Reading a Binder Through Its Mutations: A Minibinder for Biotin Carboxyl Carrier Protein

The target is the biotin carboxyl carrier protein of acetyl-CoA carboxylase, from an unclassified Elusimicrobiota; the sequence shown may be one domain of it.

Target sequence: MVSEGLYEIEFESDIGRIYIKRASNKGVARTGNFQDFNSIKSNSDSTCADTEEIKGTISITSPLSGVFYSAAKQGLPPFVNAGDTVKEGSILCIIEAMKVMNEIKSDSSYKIIKTFAVNGKSVSAGEVLFLVKAV

The starting binder is a minibinder of 83 residues.

Starting design: GPPPSPEEAEYLAAEERAARAMRAINALMAEIERRIAQGRPAEELFRRILRQMPYLKKFPDNYRFYLSQYRRLVRKYLRARAQ

A model of the two together, with the target as the first chain:
């Protein structure tokens, strides 16, 4: 008994059914979801906001609705502060959803320009948490 | 306050099951990260994540979040194995 293609996932929702498979399987050549590898980073709808007064800045948004926490525990210093440089995988904050703490990690190297989210305040999915600059 | 209706009780139960799944996924992802750093295989842990995903079906934002994290981690793992 051999199991292969276990990275395959079936996604069902109101928007339809999506399969994600390893390239090595006799899988269905699917939607372009495999192609969004780079689009997450910049999202390339391009110009942030109507102003271009600060070039090269990127907004990091919340993937979840929940409560924003800037540190691992009350009383600890924030995971990141303005002026800090972070790398891929650095923890930026926690979003608590359904009483579960979810670490939000950087997807690249950035310099933190500003933190918009307030510790202990609710945020919505898509709400801007940080302004950063690629490094 | 008043006890939840049957519909509210069902939603709360689904929310609790989803929360348990999210905690399990978070723990599994943390272990996969450790194994990647150590050059150890992790395929079974990815399977265990997939078994948890159905509990998130009623919560689309959470489902999309964990699916995105799963995909990112698969790519990281495959890159590490190719080196």
């Amino acid at each position: 008994m051999v199991s292969e293609g276990l990275y395959e996932i079936e996604f069902e929702s109101d928007i339809g059914r999506i399969y994600i498979k390893r390239a090595s399987n006799k899988g269905v050549a699917r939607t372009g979801n495999f192609q969004d590898f780079n689009s997450i980073k910049s999202n390339s709808d391009s110009t942030c906001a109507d102003t271009e007064e600060i070039k090269g800045t990127i907004s990091i948004t919340s993937p979840l609705s929940g409560v924003f926490y800037s540190a691992a525990k009350q009383g600890l210093p924030p995971f990141v502060n303005a002026g800090d440089t972070v790398k891929e995988g650095s923890i930026l904050c926690i979003i608590e959803a359904m009483k579960v703490m979810n670490e939000i990690k950087s997807d690249s190297s950035y310099k933190i320009i500003k933190t918009f989210a307030v510790n202990g305040k609710s945020v919505s999915a898509g709400e801007v948490l940080f302004l950063v600059k690629a490094v | 306050g008043p006890p939840p209706s049957p519909e509210e009780a069902e939603y709360l139960a689904a929310e609790e099951r989803a929360a348990r799944a999210m905690r399990a996924i978070n723990a599994l992802m943390a272990e996969i990260e450790r194994r990647i750093a150590q050059g150890r295989p992790a395929e079974e842990l990815f399977r265990r994540i997939l078994r948890q995903m159905p509990y998130l079906k009623k919560f689309p934002d959470n489902y999309r979040f964990y699916l995105s994290q799963y995909r990112r981690l698969v790519r990281k793992y495959l890159r590490a194995r190719a080196q």

Every structure and every binding effect described here came out of a computer model; none was measured at the bench.

The first variant combined A19->D in helix 1 with L50->M in helix 2. In the starting design, which served as the first template, A19 lightly touched the target's M98 and V100, while L50 only grazed its L6. The pair was predicted to be very harmful, and the template stayed as it was. The model could not settle on a binding pose, so there are no new contacts to read. Aspartate is larger than alanine and charged, which may suit a spot beside oily M98 and V100 poorly, but the two mutations were not separated.

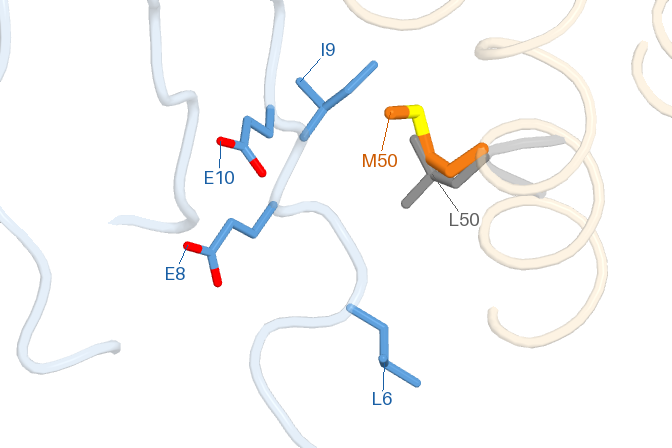
L50->M in orange over the old leucine in gray, with the variant laid onto the earlier design's pose and target residues L6, E8, I9 and E10 in blue. Each close-up shows one of several predicted models, with close polar atoms joined by dashes; the description keeps to bonds found in a majority of the models.

Next, A19->L was paired with L67->M in helix 3. A19 had the same light contact with M98 and V100, and L67 packed against the target's I20. This variant scored far below the template, which was kept. Again no trustworthy pose emerged. Leucine is oily, so charge cannot be the complaint this time; its extra bulk over alanine is a possible one, though the change at L67 could have contributed.

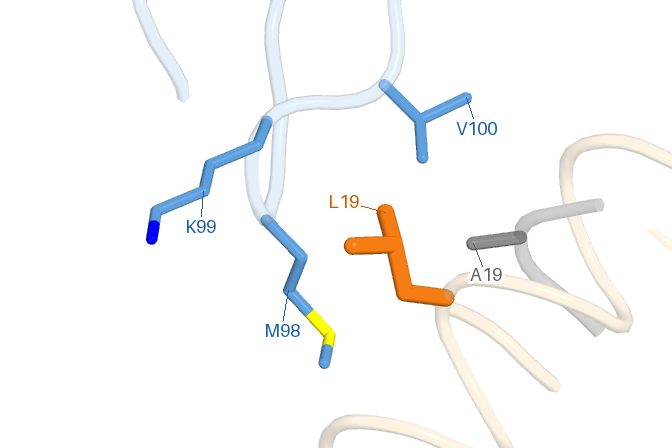
A19->L beside target residues M98, K99 and V100.

A third variant put a large aromatic residue at the same helix 1 position, A19->Y, together with M53->W in helix 2. M53 had no lasting contact with the target. The predicted effect was strongly negative, so the template did not change. The model gave no dependable pose here either. Aspartate, leucine and tyrosine have little in common except that all are bigger than alanine, which hints that there is little spare room at position 19. Each came with a partner, so this remains an inference.

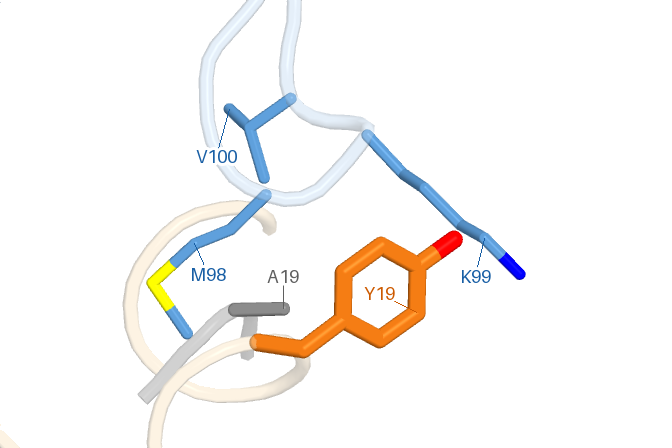
A19->Y beside target residues M98, K99 and V100.

Attention then moved to E43->M in helix 2 and Y63->M in helix 3. Neither original side chain held a steady contact with the target. The variant was predicted to be harmless, scoring level with the template, and it was not carried forward. The binder shifted in its pose, and M43 now packed against the target's F11, while M63 still touched nothing consistently. Methionine against phenylalanine is a reasonable oily pairing, but the prediction gave no net credit for it.

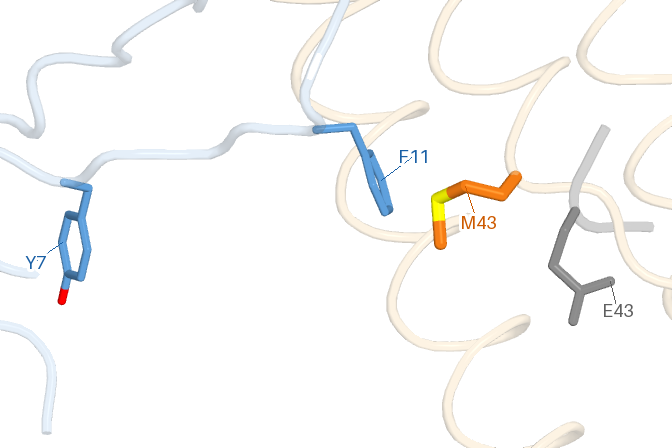
E43->M beside target residues Y7 and F11.

The following variant joined E43->P with N62->D. Position 62 is in helix 3, where the asparagine packed against the target's L64. The pair was expected to be a weaker binder than the template, which carried on unaltered. P43 made no steady contact, and D62 still packed on L64. The shifted pose even gained two salt bridges, from the binder's E33 to the target's K105 and from the binder's R79 to the target's E88. Those did not rescue the score. One plausible cost is the negative charge that aspartate brings next to an oily leucine.

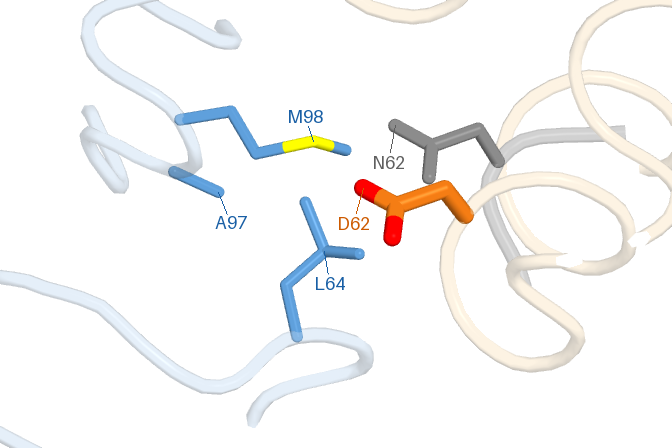
N62->D beside target residues L64, A97 and M98.

N62->D came back alongside L50->I in helix 2. As before, L50 barely reached L6 and N62 rested on L64. Together they were predicted to weaken binding, and the template was retained. I50 packed on the target's I9, and D62 now lay against both L64 and M98. Elsewhere the binder's E33 again formed a salt bridge with K105, and its R72 packed on D107. More contacts, then, but a lower score. That fits the idea that a charged side chain is a poor match for L64 and M98, without proving it.

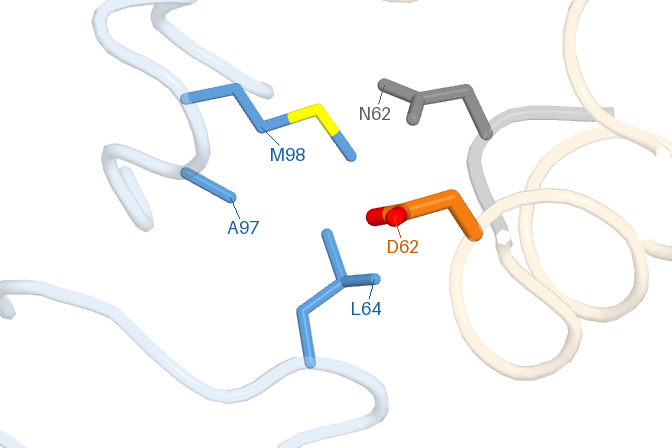
N62->D, from the variant that also carried L50->I, beside target residues L64, A97 and M98.

L50->M returned in a different pairing, with V74->F in helix 3. V74 made only slight contact with the target's Y7. This variant scored about the same as the template, so nothing was adopted. M50 packed on I9, F74 found no steady partner, and the pose moved. The result is useful for looking back: L50->M was tolerated here, which makes A19->D the likelier source of trouble in the first variant.

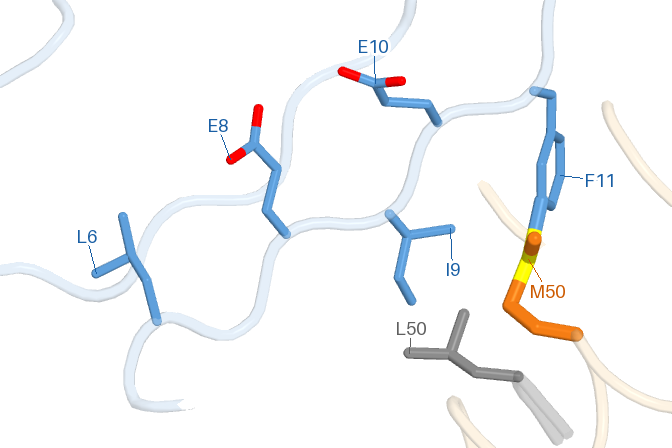
L50->M beside target residues L6, E8, I9, E10 and F11.

Two more helix 3 positions changed together in D61->I and R71->W. D61 brushed against P63, L64, S65 and A125 of the target, while R71 had no stable contact. The predicted effect was neutral, and the template remained in place. The contact list grew noticeably: I61 packed on L64 and A125, and W71 on I18 and F37. In the shifted pose the binder's M22 also reached A97, its Y63 reached I15 and its V74 reached I20. The contacts do not explain why all this brought no gain.

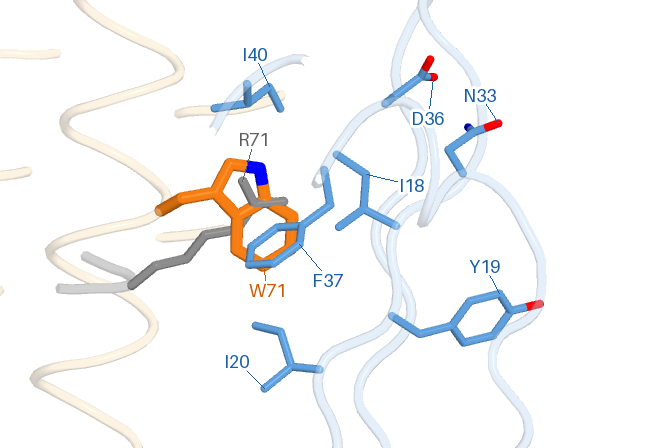
R71->W beside target residues including I18, I20, D36 and F37.

Helix 1 was the subject again with M22->N, joined by R47->L in helix 2. M22 packed on the target's V100; R47 had no steady contact. The variant was predicted to be severely harmful, and the template was left alone. No reliable pose was found. Asparagine is polar and shorter than methionine, so losing an oily contact with V100 is a likely reason, although R47->L was not tested by itself.

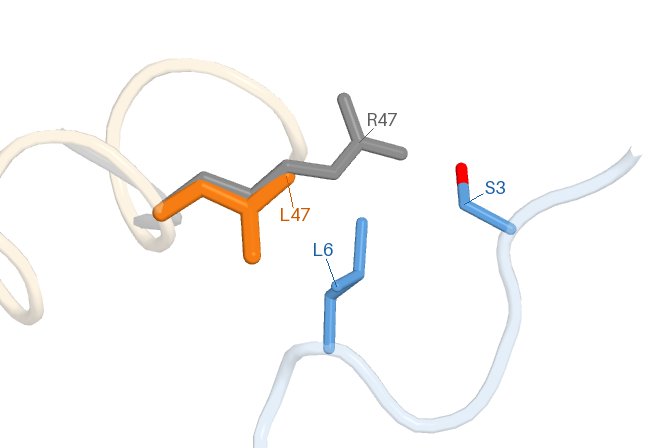
R47->L, with the variant laid onto the earlier design's pose, beside target residues S3 and L6.

The next pair was R23->I in helix 1 and N62->D in helix 3. R23 packed on V100, one helical step along from M22, and N62 packed on L64. It scored far below the template, which was not replaced. The model lost confidence in the pose altogether. N62->D had now appeared in three variants, all predicted to be worse than the template, but the drop was largest here. R23->I may have added to the damage, and the data cannot divide the blame.

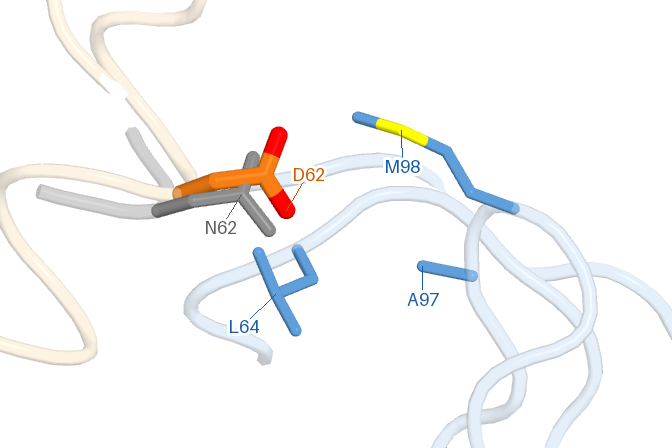
N62->D, from the variant that also carried R23->I, beside target residues L64, A97 and M98.

Then came N26->Q in helix 1 with L67->M in helix 3. N26 lightly touched V100, M101 and N102 on the target, and L67 packed on I20. This variant was expected to be a stronger binder, by a clear margin, and it became the new template. The side chain of Q26 formed a hydrogen bond to the backbone of M101, while M67 had no steady contact in the shifted pose. Glutamine is one carbon longer than asparagine, which may be what let it reach. The pair was scored as a unit, so L67->M might also have mattered.

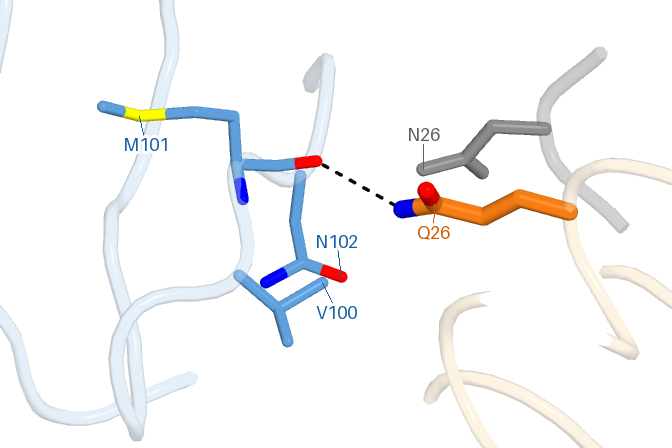
N26->Q beside target residues V100, M101 and N102.

Both of those positions changed again in Q26->K and M67->R. In the template, Q26 held its hydrogen bond to the M101 backbone and M67 touched nothing steadily. The variant was predicted to be harmful, and the template with Q26 and M67 stood. K26 kept the hydrogen bond to the M101 backbone, and R67 packed on I18. Since that bond survived, its loss cannot be the cause. A possible one is that both new side chains are positively charged, and R67 lay against an oily isoleucine.

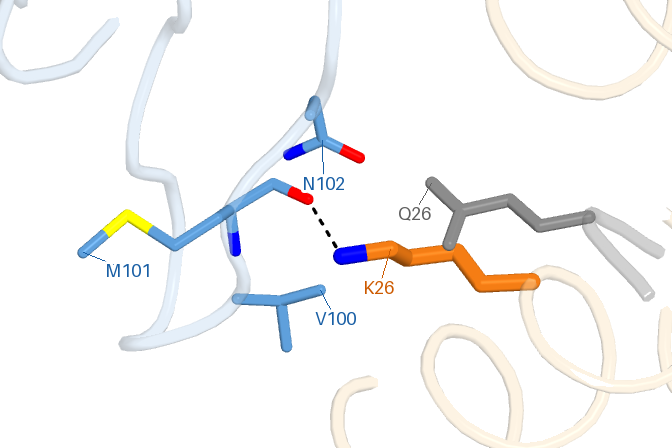
Q26->K beside target residues V100, M101 and N102.

Two helix 3 residues were altered next, Y70->F and R72->W. Y70 made light contact with I18 and I20, and R72 formed a salt bridge with the target's E88. The variant scored on a par with the template, which was kept. F70 packed on F11, as did the binder's L50. W72 gave up the salt bridge but still packed on E88 and hydrogen-bonded to it. That replacement contact may have made up for the lost charge pairing.

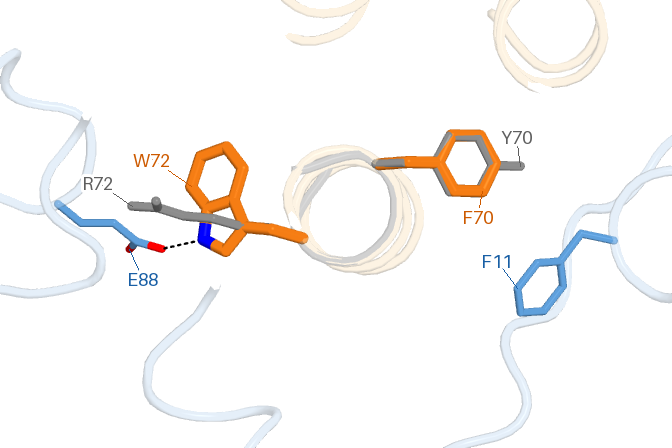
Y70->F and R72->W, with the old binder laid onto the new pose, beside target residues F11 and E88.

E15->Q in helix 1 was tried with R47->F in helix 2. E15 packed on M98, and R47 only skimmed I9. Predicted binding was essentially unchanged, and the template held its place. Q15 still packed on M98, while F47 found the target's Y19 in a shifted pose. Glutamine is nearly the same size as glutamate, so keeping the M98 contact without the charge is unsurprising.

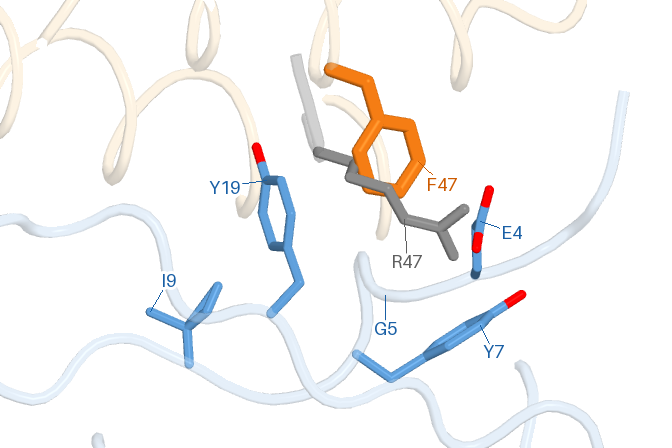
R47->F beside target residues E4, G5, Y7, I9 and Y19.

R72->W appeared once more, now with N62->Q, both in helix 3. N62 packed on L64 and M98, and R72 had its salt bridge with E88. The pair was predicted to strengthen binding clearly, and it replaced the template. Q62 held on to L64 and M98. W72 packed on F37 and E88, hydrogen-bonded to E88, and made a further hydrogen bond to D36 through its own backbone. A large aromatic side chain suits F37 well, and Q62, unlike aspartate, adds no charge. Which mutation did more is unknown.

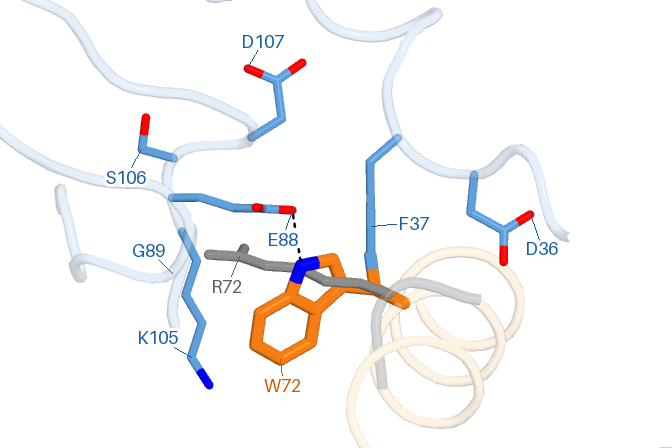
R72->W beside target residues including D36, F37 and E88.

With Q62 and W72 now in the template, E43->L in helix 2 was joined by R81->M near the end of helix 3. Neither E43 nor R81 had a steady contact. The predicted effect was negligible, and neither mutation was kept. L43 packed on I9, M81 just brushed E4, and the binder's M67 picked up F11. As with E43->M, an oily residue at 43 found an oily partner without a better score.

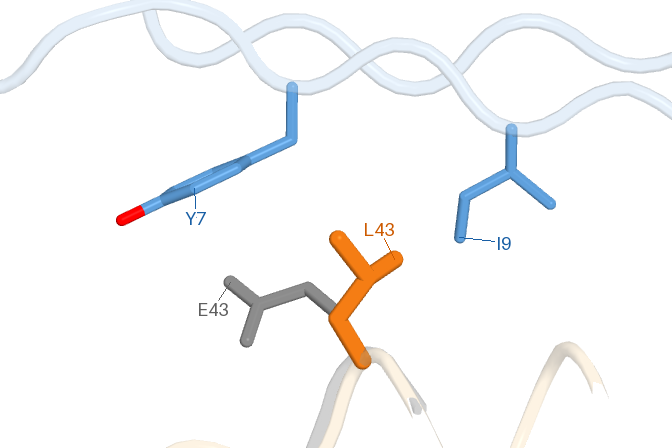
E43->L, with the old binder laid onto the new pose, beside target residues Y7 and I9.

The next variant carried M22->L in helix 1 and F59->W in the loop before helix 3. M22 packed on both M98 and V100, and F59 packed on M98. It was predicted to be a much weaker binder, and the template was unchanged. L22 kept V100 but lost M98, W59 still packed on M98, and Y66 of the binder packed on N102. R23, however, lost its contact with V100. Leucine is shorter than methionine, which may explain the lost reach to M98, though F59->W could share the blame.

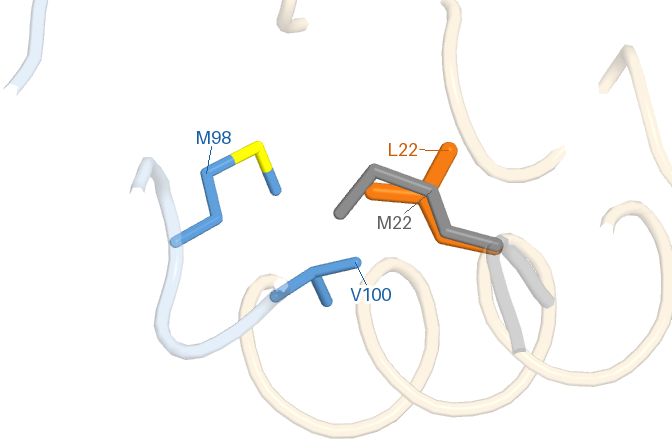
M22->L, with the old binder laid onto the new pose, beside target residues M98 and V100.

The overall best is therefore the template that gained N62->Q and R72->W on top of N26->Q and L67->M. It was predicted to be a far stronger binder than the starting design, with a confidently modelled interface.

Final design: GPPPSPEEAEYLAAEERAARAMRAIQALMAEIERRIAQGRPAEELFRRILRQMPYLKKFPDQYRFYMSQYRWLVRKYLRARAQ

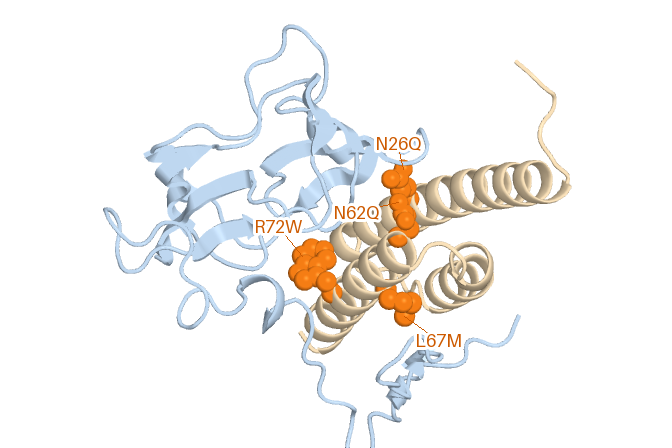
The whole final complex, with the target in pale blue, the binder in pale orange, and the side chains that differ from the start as orange spheres.

What does this target want from a binder? The predictions favor an oily, closely fitted helix 1 against M98 and V100. Position 22 appears to need methionine: both asparagine and leucine came with large predicted losses, though each had a partner. Position 19 seems to need something as small as alanine. R23 is best left packed on V100, and position 26 favors a glutamine that can reach the M101 backbone. Lysine made the same bond, but in a weaker pair.

On helix 3, position 62 favors a neutral polar side chain, asparagine or glutamine, against L64 and M98; aspartate was in a losing pair every time. F65 packs on P63, L64, N102 and I104, Y66 hydrogen-bonds to N102, and F59, in the loop, covers M98. None of these three was improved upon, and only F59 was tested. Position 72 favors tryptophan, which meets F37 and E88, although it helped only alongside N62->Q and was neutral with Y70->F. At position 67, methionine looks safer than arginine.

The predictions advise against adding bulk at position 19, negative charge at position 62, or a shorter side chain at position 22. They also suggest not counting contacts as progress: new oily contacts from positions 43, 47, 50 and 61 never came with a better predicted score.